# Substitutions in a nanobody designed against a putative esterase

The target, a putative esterase from Eubacteriales (possibly one domain of it): MIHETTLRARYGETDQMGIIYHPNYYVYFEIGRTEFLREMGGMSYKDMEDAGIMLPIVETHCRYRIPARYDDCLIVKTGIKDMTVARISFSYQLVRAEDGEILAEGETVSAFTNKEGRPVNLKKFNPEIYDKLFSFKTKAV

The starting nanobody: QVQLVESGGGLVQAEGSLRLSCLVSGDLVLFATYGWYRQAPGKQREFVARIVSSTKSAYADSVRGRFTISKDNSKKTLYLQMGSLQPEDTAVYYCRLEQEGDYWGQGTQVTVSS

The predicted pose of the binder on its target:
């Protein structure tokens, strides 16, 4: 299951070299992840928090292939790479809409915690949410 | 391992139409980019068309408006619908899949007679 989010790279996101500054790619990934949960999962990140499930980031990766530039129309492709009862990993691909070039590839890993930040087994803590998210992982064909 | 098998090439008269198919099999990762390239005798391989997203595709200027790329996920088949063919479209056409690696089919010959 892949979600596609469209955005435009902004002037203020550039660095001294005149390309999109590398940390802003993680902001693009966050947008993609948030919209994935909203549209595919049927619940916003806020809804998950209201249900007592927090998703702190424990690991991030980004491989930069071709620089994004101001005013590029970008597509963030987002999917669930892997999921256990304790963690969920998202994969991302940043594509320039005009020519379809892959600009960057990324991954984020989140732990499942309660509101106190303590790890939970999501299958036990909220089996309905667990089963729903897991169903999107098993459709990678 | 990924395998790409093109079919549908052949001889066609100028102004004619042809539809190429590319059957995709093997281990696909979550993100894969599908496209068509072509190579005329004595020339470098050149970009023809690429699927950008679920709703958008990109084309070389030389084929824009005449060619249409599409993909049928249920059949695992990539298509290139070619219309208003001209002799300069004569080439071996290759489908391409880029994911963790770069995969090419064996090619299918398209010959457009005047």
């Amino acid at each position: 299951m892949i979600h596609e989010t469209t955005l435009r790279a902004r002037y203020g996101e550039t660095d001294q070299m005149g390309i999109i500054y590398h940390p802003n790619y993680y902001v693009y990934f966050e947008i993609g992840r948030t919209e994935f949960l909203r549209e595919m999962g049927g619940m916003s990140y806020k809804d998950m928090e209201d249900a007592g499930i927090m998703l702190p980031i424990v690991e991030t990766h980004c491989r930069y292939r071709i620089p994004a530039r101001y005013d590029d129309c970008l597509i963030v492709k987002t999917g669930i790479k892997d999921m256990t009862v304790a963690r969920i990993s998202f994969s991302y691909q940043l594509v320039r809409a005009e020519d379809g070039e892959i600009l960057a590839e990324g991954e984020t890993v989140s732990a499942f915690t309660n509101k106190e930040g303590r790890p939970v087994n999501l299958k036990k803590f909220n089996p309905e949410i667990y089963d729903k998210l897991f169903s999107f992982k098993t459709k990678a064909v | 391992q990924v395998q790409l098998v093109e079919s549908g090439g052949g001889l066609v008269q100028a102004e004619g139409s042809l539809r190429l198919s590319c059957l995709v099999s093997g281990d696909l990762v979550l993100f894969a980019t599908y496209g068509w390239y072509r190579q005329a005798p004595g020339k470098q391989r050149e970009f023809v068309a690429r699927i950008v997203s679920s709703t958008k595709s990109a084309y070389a200027d030389s084929v824009r408006g005449r060619f249409t790329i599409s993909k049928d996920n249920s059949k695992k088949t990539l298509y290139l619908q070619m219309g208003s063919l001209q002799p300069e479209d004569t080439a071996v056409y290759y489908c391409r899949l880029e994911q963790e690696g770069d995969y090419w089919g064996q090619g299918t010959q398209v010959t457009v007679s005047s």

The nanobody's binding loops, CDR1 to CDR3, face target strands bearing Glu4, Lys77 and Ser91 to Gln93, and loops bearing Ile2, Arg65 and Ala97 to Ile102. Numbering is sequential along each chain, not by an antibody scheme. All structures and binding outcomes here are computed predictions, not measurements. Each trial alters the baseline, the best design so far, and substituted residues always belong to the nanobody.

## Trial 1

Arginine 50 to histidine changes a CDR2 residue that forms a salt bridge with target Glu101, hydrogen-bonds to the Asp99 backbone and lies against Gly100. For this substitution, predicted binding is lower. No reliable pose emerges. Histidine, shorter and mostly uncharged, probably cannot replace arginine's hold on this acidic loop.

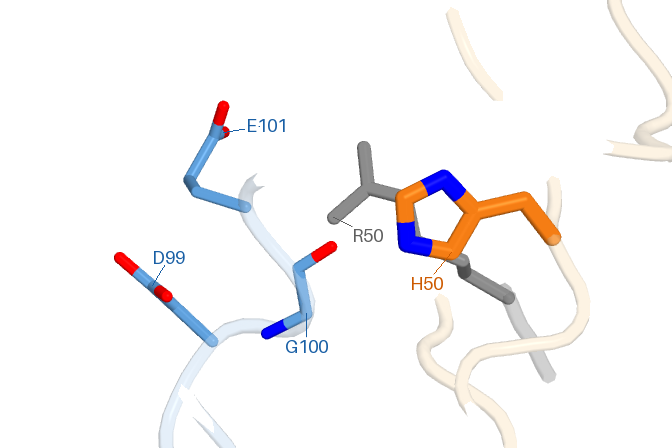
Arginine 50 to histidine beside target Asp99, Gly100 and Glu101, with the old side chain gray, the new one orange and target residues blue. The close-ups each come from a single predicted structure, whose polar contacts are dashed; a bond that most other predictions lack is treated as absent in the text.

## Trial 2

Arginine 50 to tyrosine alters the same loop contact, while glutamine 99 to lysine changes a CDR3 residue with no steady partner. Under this pair, the interface is expected to become much weaker. The pose is again uncertain. Losing the salt bridge is a plausible cause, though the lysine may contribute.

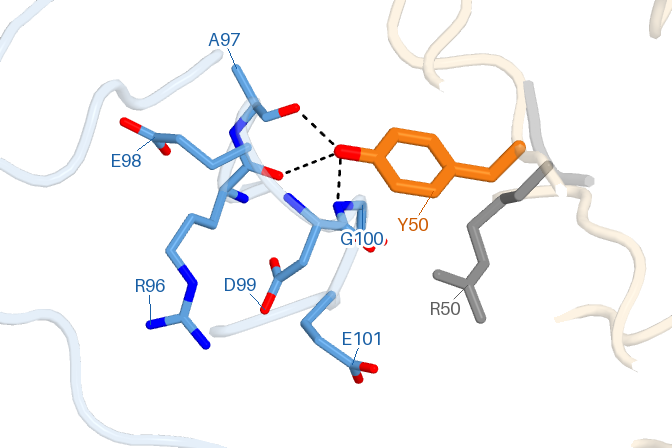
Arginine 50 to tyrosine beside target Arg96 to Glu101.

## Trial 3

Serine 53 to histidine and serine 54 to asparagine both fall in CDR2. Ser53 grazes target Glu4, Ile75 and Lys77, and Ser54 hydrogen-bonds to Glu4 through backbone and side chain. The binding prediction is greatly weakened relative to the baseline. No dependable pose results; either larger residue might crowd this turn.

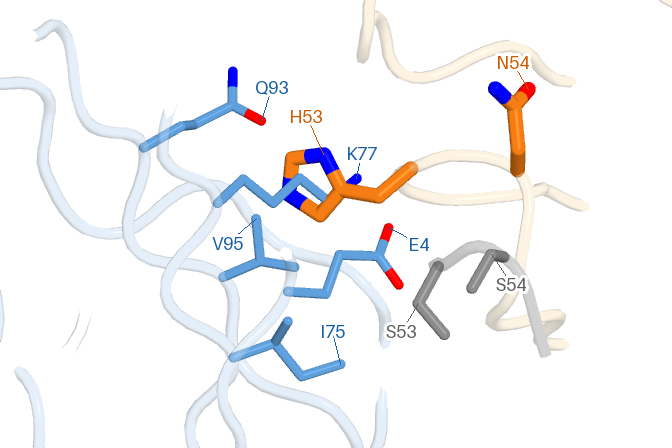
Serine 53 to histidine and serine 54 to asparagine, overlaid on the baseline pose near target Glu4, Ile75 and Lys77.

## Trial 4

Consider lysine 56 to isoleucine, at a CDR2 residue resting on target Ala97. It tends to leave predicted binding alone. Isoleucine only brushes Ala97 and Ile75, suggesting that the lysine's charge matters little. The baseline keeps Lys56.

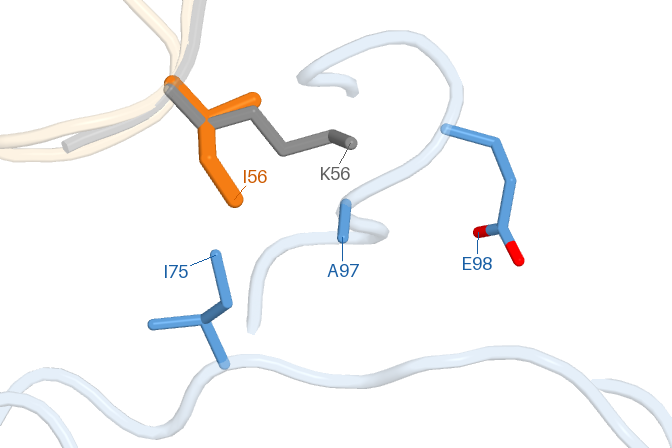
Lysine 56 to isoleucine near target Ile75, Ala97 and Glu98.

## Trial 5

Phenylalanine 31 to tryptophan enlarges a CDR1 ring nestled against target Ile2, Lys77, Thr78, Ser91, Tyr92 and Gln93. For this substitution, predicted binding is far lower. The complex cannot be placed with confidence. The patch may fit phenylalanine too closely to accept a larger ring from this position.

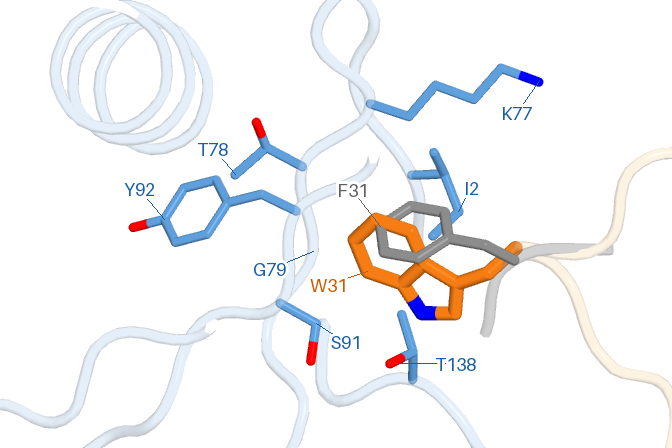
Phenylalanine 31 to tryptophan among target Ile2, Lys77, Ser91 and Tyr92.

## Trial 6

Valine 29 to glutamate changes a CDR1 residue without steady contacts, and glutamate 98 to glutamine changes a CDR3 residue salt-bridged to target Arg65. Under this pair, the modelled interface becomes stronger. Glu29 finds no steady partner, and Gln98 exchanges the bridge for a light touch on target Ile102. The bridge seems dispensable, but the contacts do not explain the gain. Both substitutions enter the baseline.

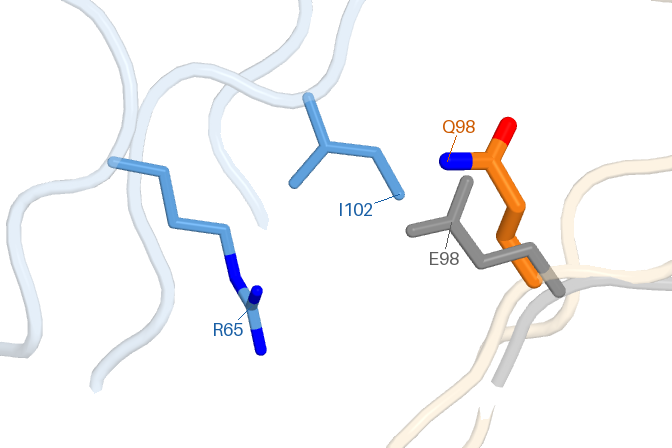
Glutamate 98 to glutamine near target Arg65 and Ile102.

## Trial 7

Leucine 30 to tryptophan enlarges a CDR1 residue lying against target Ile2, Gly79 and Thr138. The binding prediction is greatly weakened. No trustworthy pose remains, perhaps because tryptophan competes for space with the nanobody's own Phe31.

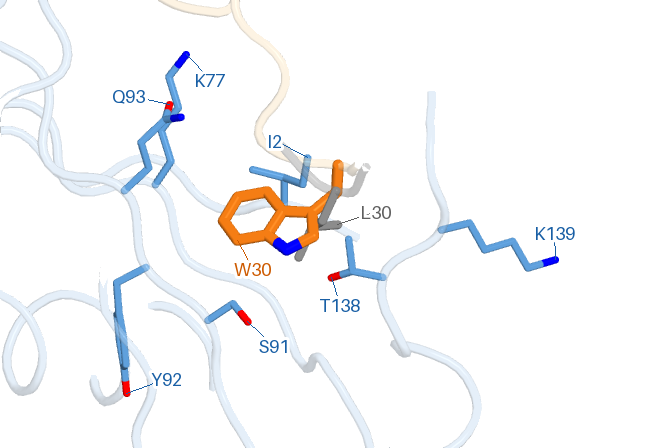
Leucine 30 to tryptophan near target Ile2, Ser91, Tyr92 and Thr138.

## Trial 8

Consider threonine 33 to glutamine, at a CDR1 residue that only skims target Gln93, Gly100 and Ile102. It tends to improve predicted binding. Gln33 hydrogen-bonds to the Gly100 backbone and packs against Ile102, probably because its longer side chain carries an amide within reach. Nanobody Phe31 also gains a backbone hydrogen bond to target Gln93, and nanobody Tyr34 bonds to the backbone of target Val141. Gln33 joins the baseline.

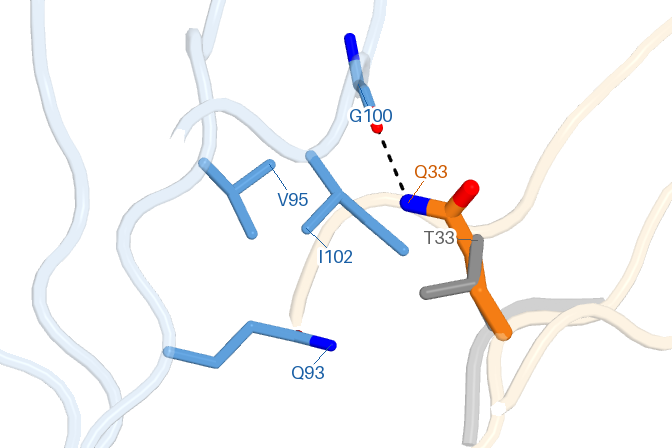
Threonine 33 to glutamine near target Gln93, Gly100 and Ile102.

## Trial 9

Phenylalanine 31 to threonine removes the ring from the patch around target Tyr92, and serine 54 to histidine replaces a partner of target Glu4. For this pair, predicted binding is far lower. The pose is unreliable, and either lost packing or disrupted hydrogen bonding could be responsible.

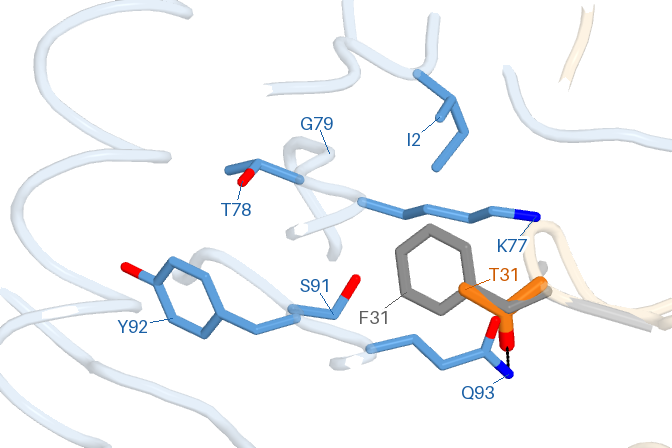
Phenylalanine 31 to threonine among target Ile2, Lys77 and Ser91 to Gln93.

## Trial 10

Serine 53 to phenylalanine adds bulk where serine grazes target Glu4, Ile75 and Lys77. It comes with lysine 56 to isoleucine, beside target Ala97. Under this pair, the interface is expected to become much weaker. No convincing pose appears. Since Ile56 alone was tolerated on an earlier baseline, crowding by Phe53 is the likelier cause.

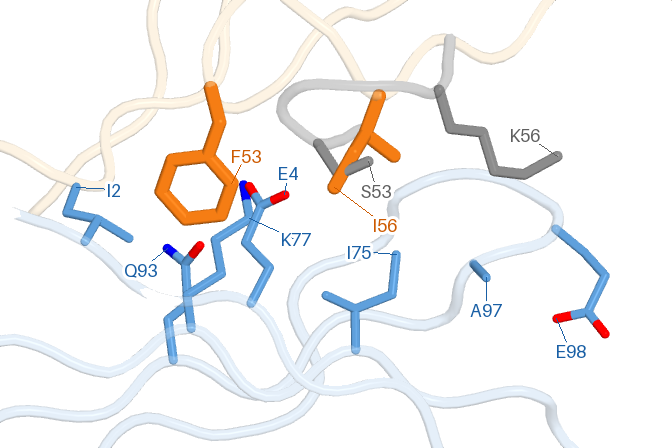
Serine 53 to phenylalanine and lysine 56 to isoleucine, overlaid on the baseline pose near target Glu4, Ile75, Lys77 and Ala97.

## Trial 11

Phenylalanine 31 to alanine strips the ring from the target's Tyr92 patch. Valine 52 to tryptophan enlarges a CDR2 residue that touches target Ala97 and Gly100 and hydrogen-bonds through its backbone to Lys77. The binding prediction is greatly weakened. The pose is uncertain; the pair may empty one site while overfilling another.

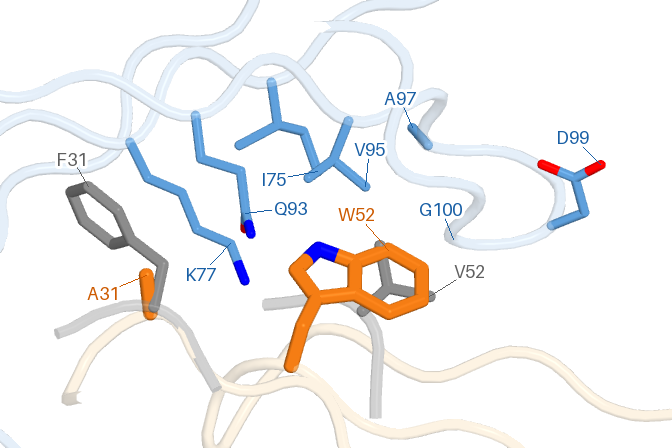
Valine 52 to tryptophan and phenylalanine 31 to alanine, overlaid on the baseline pose near target Lys77, Gln93, Ala97 and Gly100.

## Trial 12

Consider alanine 58 to valine, at a CDR2 residue against target Asp99. It leaves predicted binding about the same. Valine makes the same contact, so its extra carbons apparently add little. The baseline keeps Ala58.

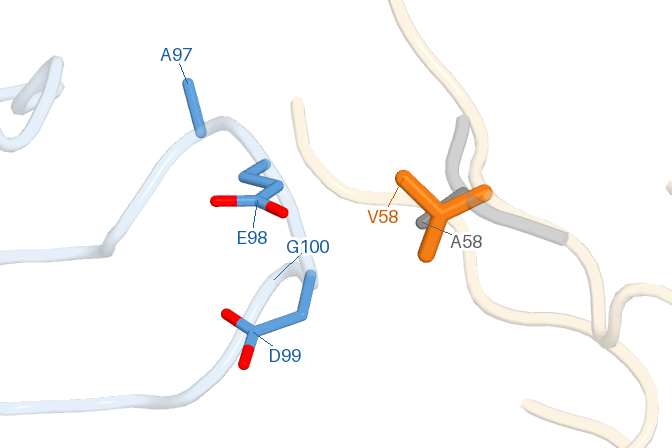
Alanine 58 to valine beside target Ala97 to Gly100.

## Trial 13

Leucine 30 to tryptophan, beside target Ile2 and Thr138, now accompanies phenylalanine 31 to glycine, which vacates the target's Tyr92 patch. For this pair, predicted binding is far lower. Trp30 takes over the phenylalanine's packing partners, and Gly31 keeps the backbone hydrogen bond to target Gln93. The contacts thus leave the loss unexplained, although glycine may loosen the loop.

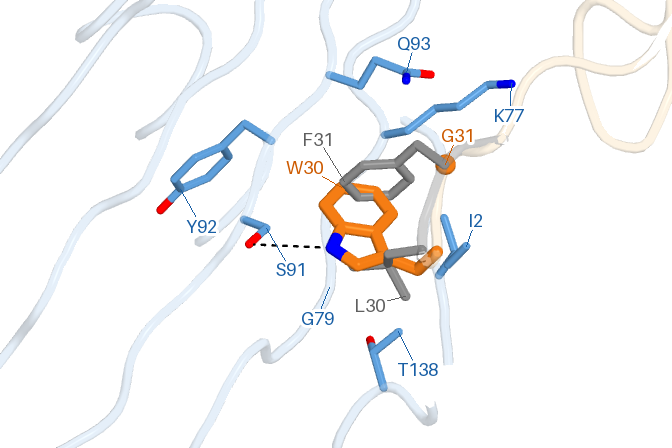
Leucine 30 to tryptophan and phenylalanine 31 to glycine near target Ile2, Lys77, Tyr92 and Gln93.

## Trial 14

Leucine 30 to proline alters the contact with target Ile2 and Thr138, while glutamine 33 to threonine replaces the partner of target Gly100 and Ile102. Under this pair, the modelled interface becomes weaker. Pro30 keeps leucine's partners, but Thr33 loses the hydrogen bond, and nanobody Tyr34 and Asn73 let go of target Val141. This mirrors trial 8 and points to the loss of Gln33, without clearing proline.

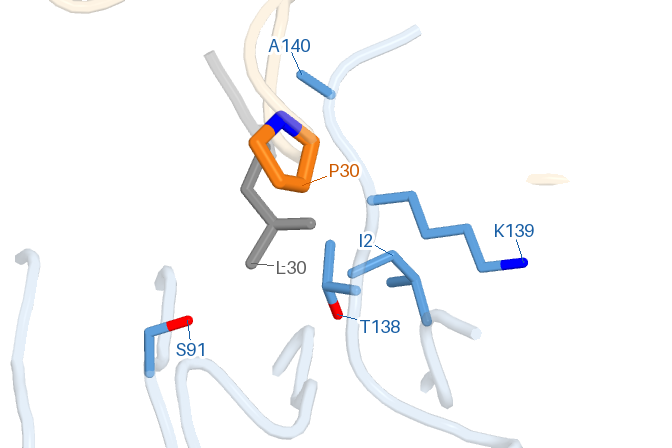
Leucine 30 to proline near target Ile2 and Thr138.

## Trial 15

Serine 57 to asparagine changes a CDR2 residue with no steady target contact. The binding prediction is essentially unchanged. Asparagine finds no partner either, which probably explains the indifference. The baseline keeps Ser57.

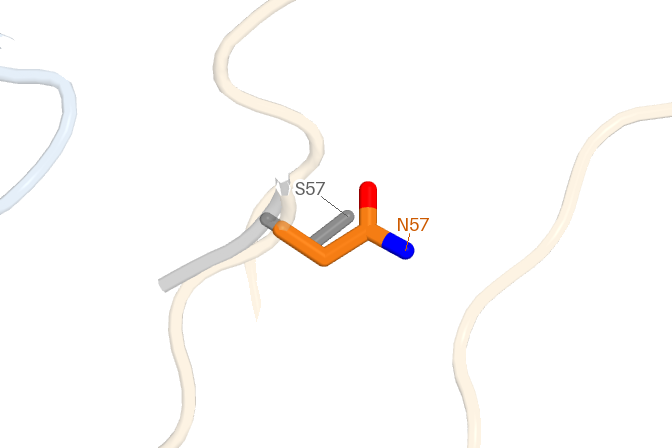
Serine 57 to asparagine, with no target residue close enough to draw.

## Trial 16

Consider alanine 32 to proline in CDR1 and glutamate 100 to serine in CDR3, where neither original residue steadily touches the target. The pair tends to improve predicted binding. Pro32 rests on target Ala140, while Ser100 has no steady partner. Proline may stiffen CDR1, and serine removes a negative charge from a nanobody facing an acidic loop, but their effects cannot be separated. Both are carried forward.

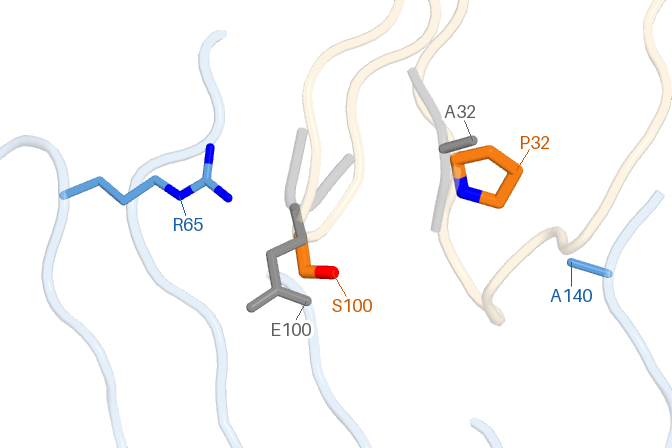
Alanine 32 to proline and glutamate 100 to serine, with target Arg65 and Ala140.

## What the target wants from a binder

The best design overall comes from trial 16: QVQLVESGGGLVQAEGSLRLSCLVSGDLELFPQYGWYRQAPGKQREFVARIVSSTKSAYADSVRGRFTISKDNSKKTLYLQMGSLQPEDTAVYYCRLQQSGDYWGQGTQVTVSS

It carries Glu29, Pro32, Gln33, Gln98 and Ser100. Its interface is modelled with confidence, and its predicted binding is far better than the starting nanobody's.

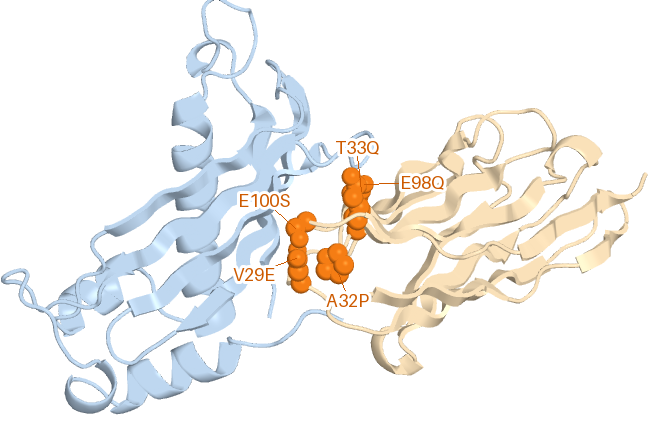
The final complex, with the target pale blue, the nanobody pale orange and side chains that differ from the start as orange spheres.

The predictions favor phenylalanine at nanobody position 31, on the patch around target Tyr92, and two long polar side chains reaching the target's Asp99 to Ile102 loop: positively charged Arg50 and the amide of Gln33. They also favor retaining Leu30 and compact residues at 52 to 54, including a serine that hydrogen-bonds to target Glu4, although these CDR2 positions are tested only in pairs. Glu29 with Gln98, and Pro32 with Ser100, are supported as pairs.

Positions 56 to 58 tolerate the single substitutions tried, and the salt bridge to target Arg65 appears unnecessary. The predictions argue against replacing Phe31 or Arg50, returning position 33 to threonine, and forcing bulky rings into positions 30 or 52 to 54.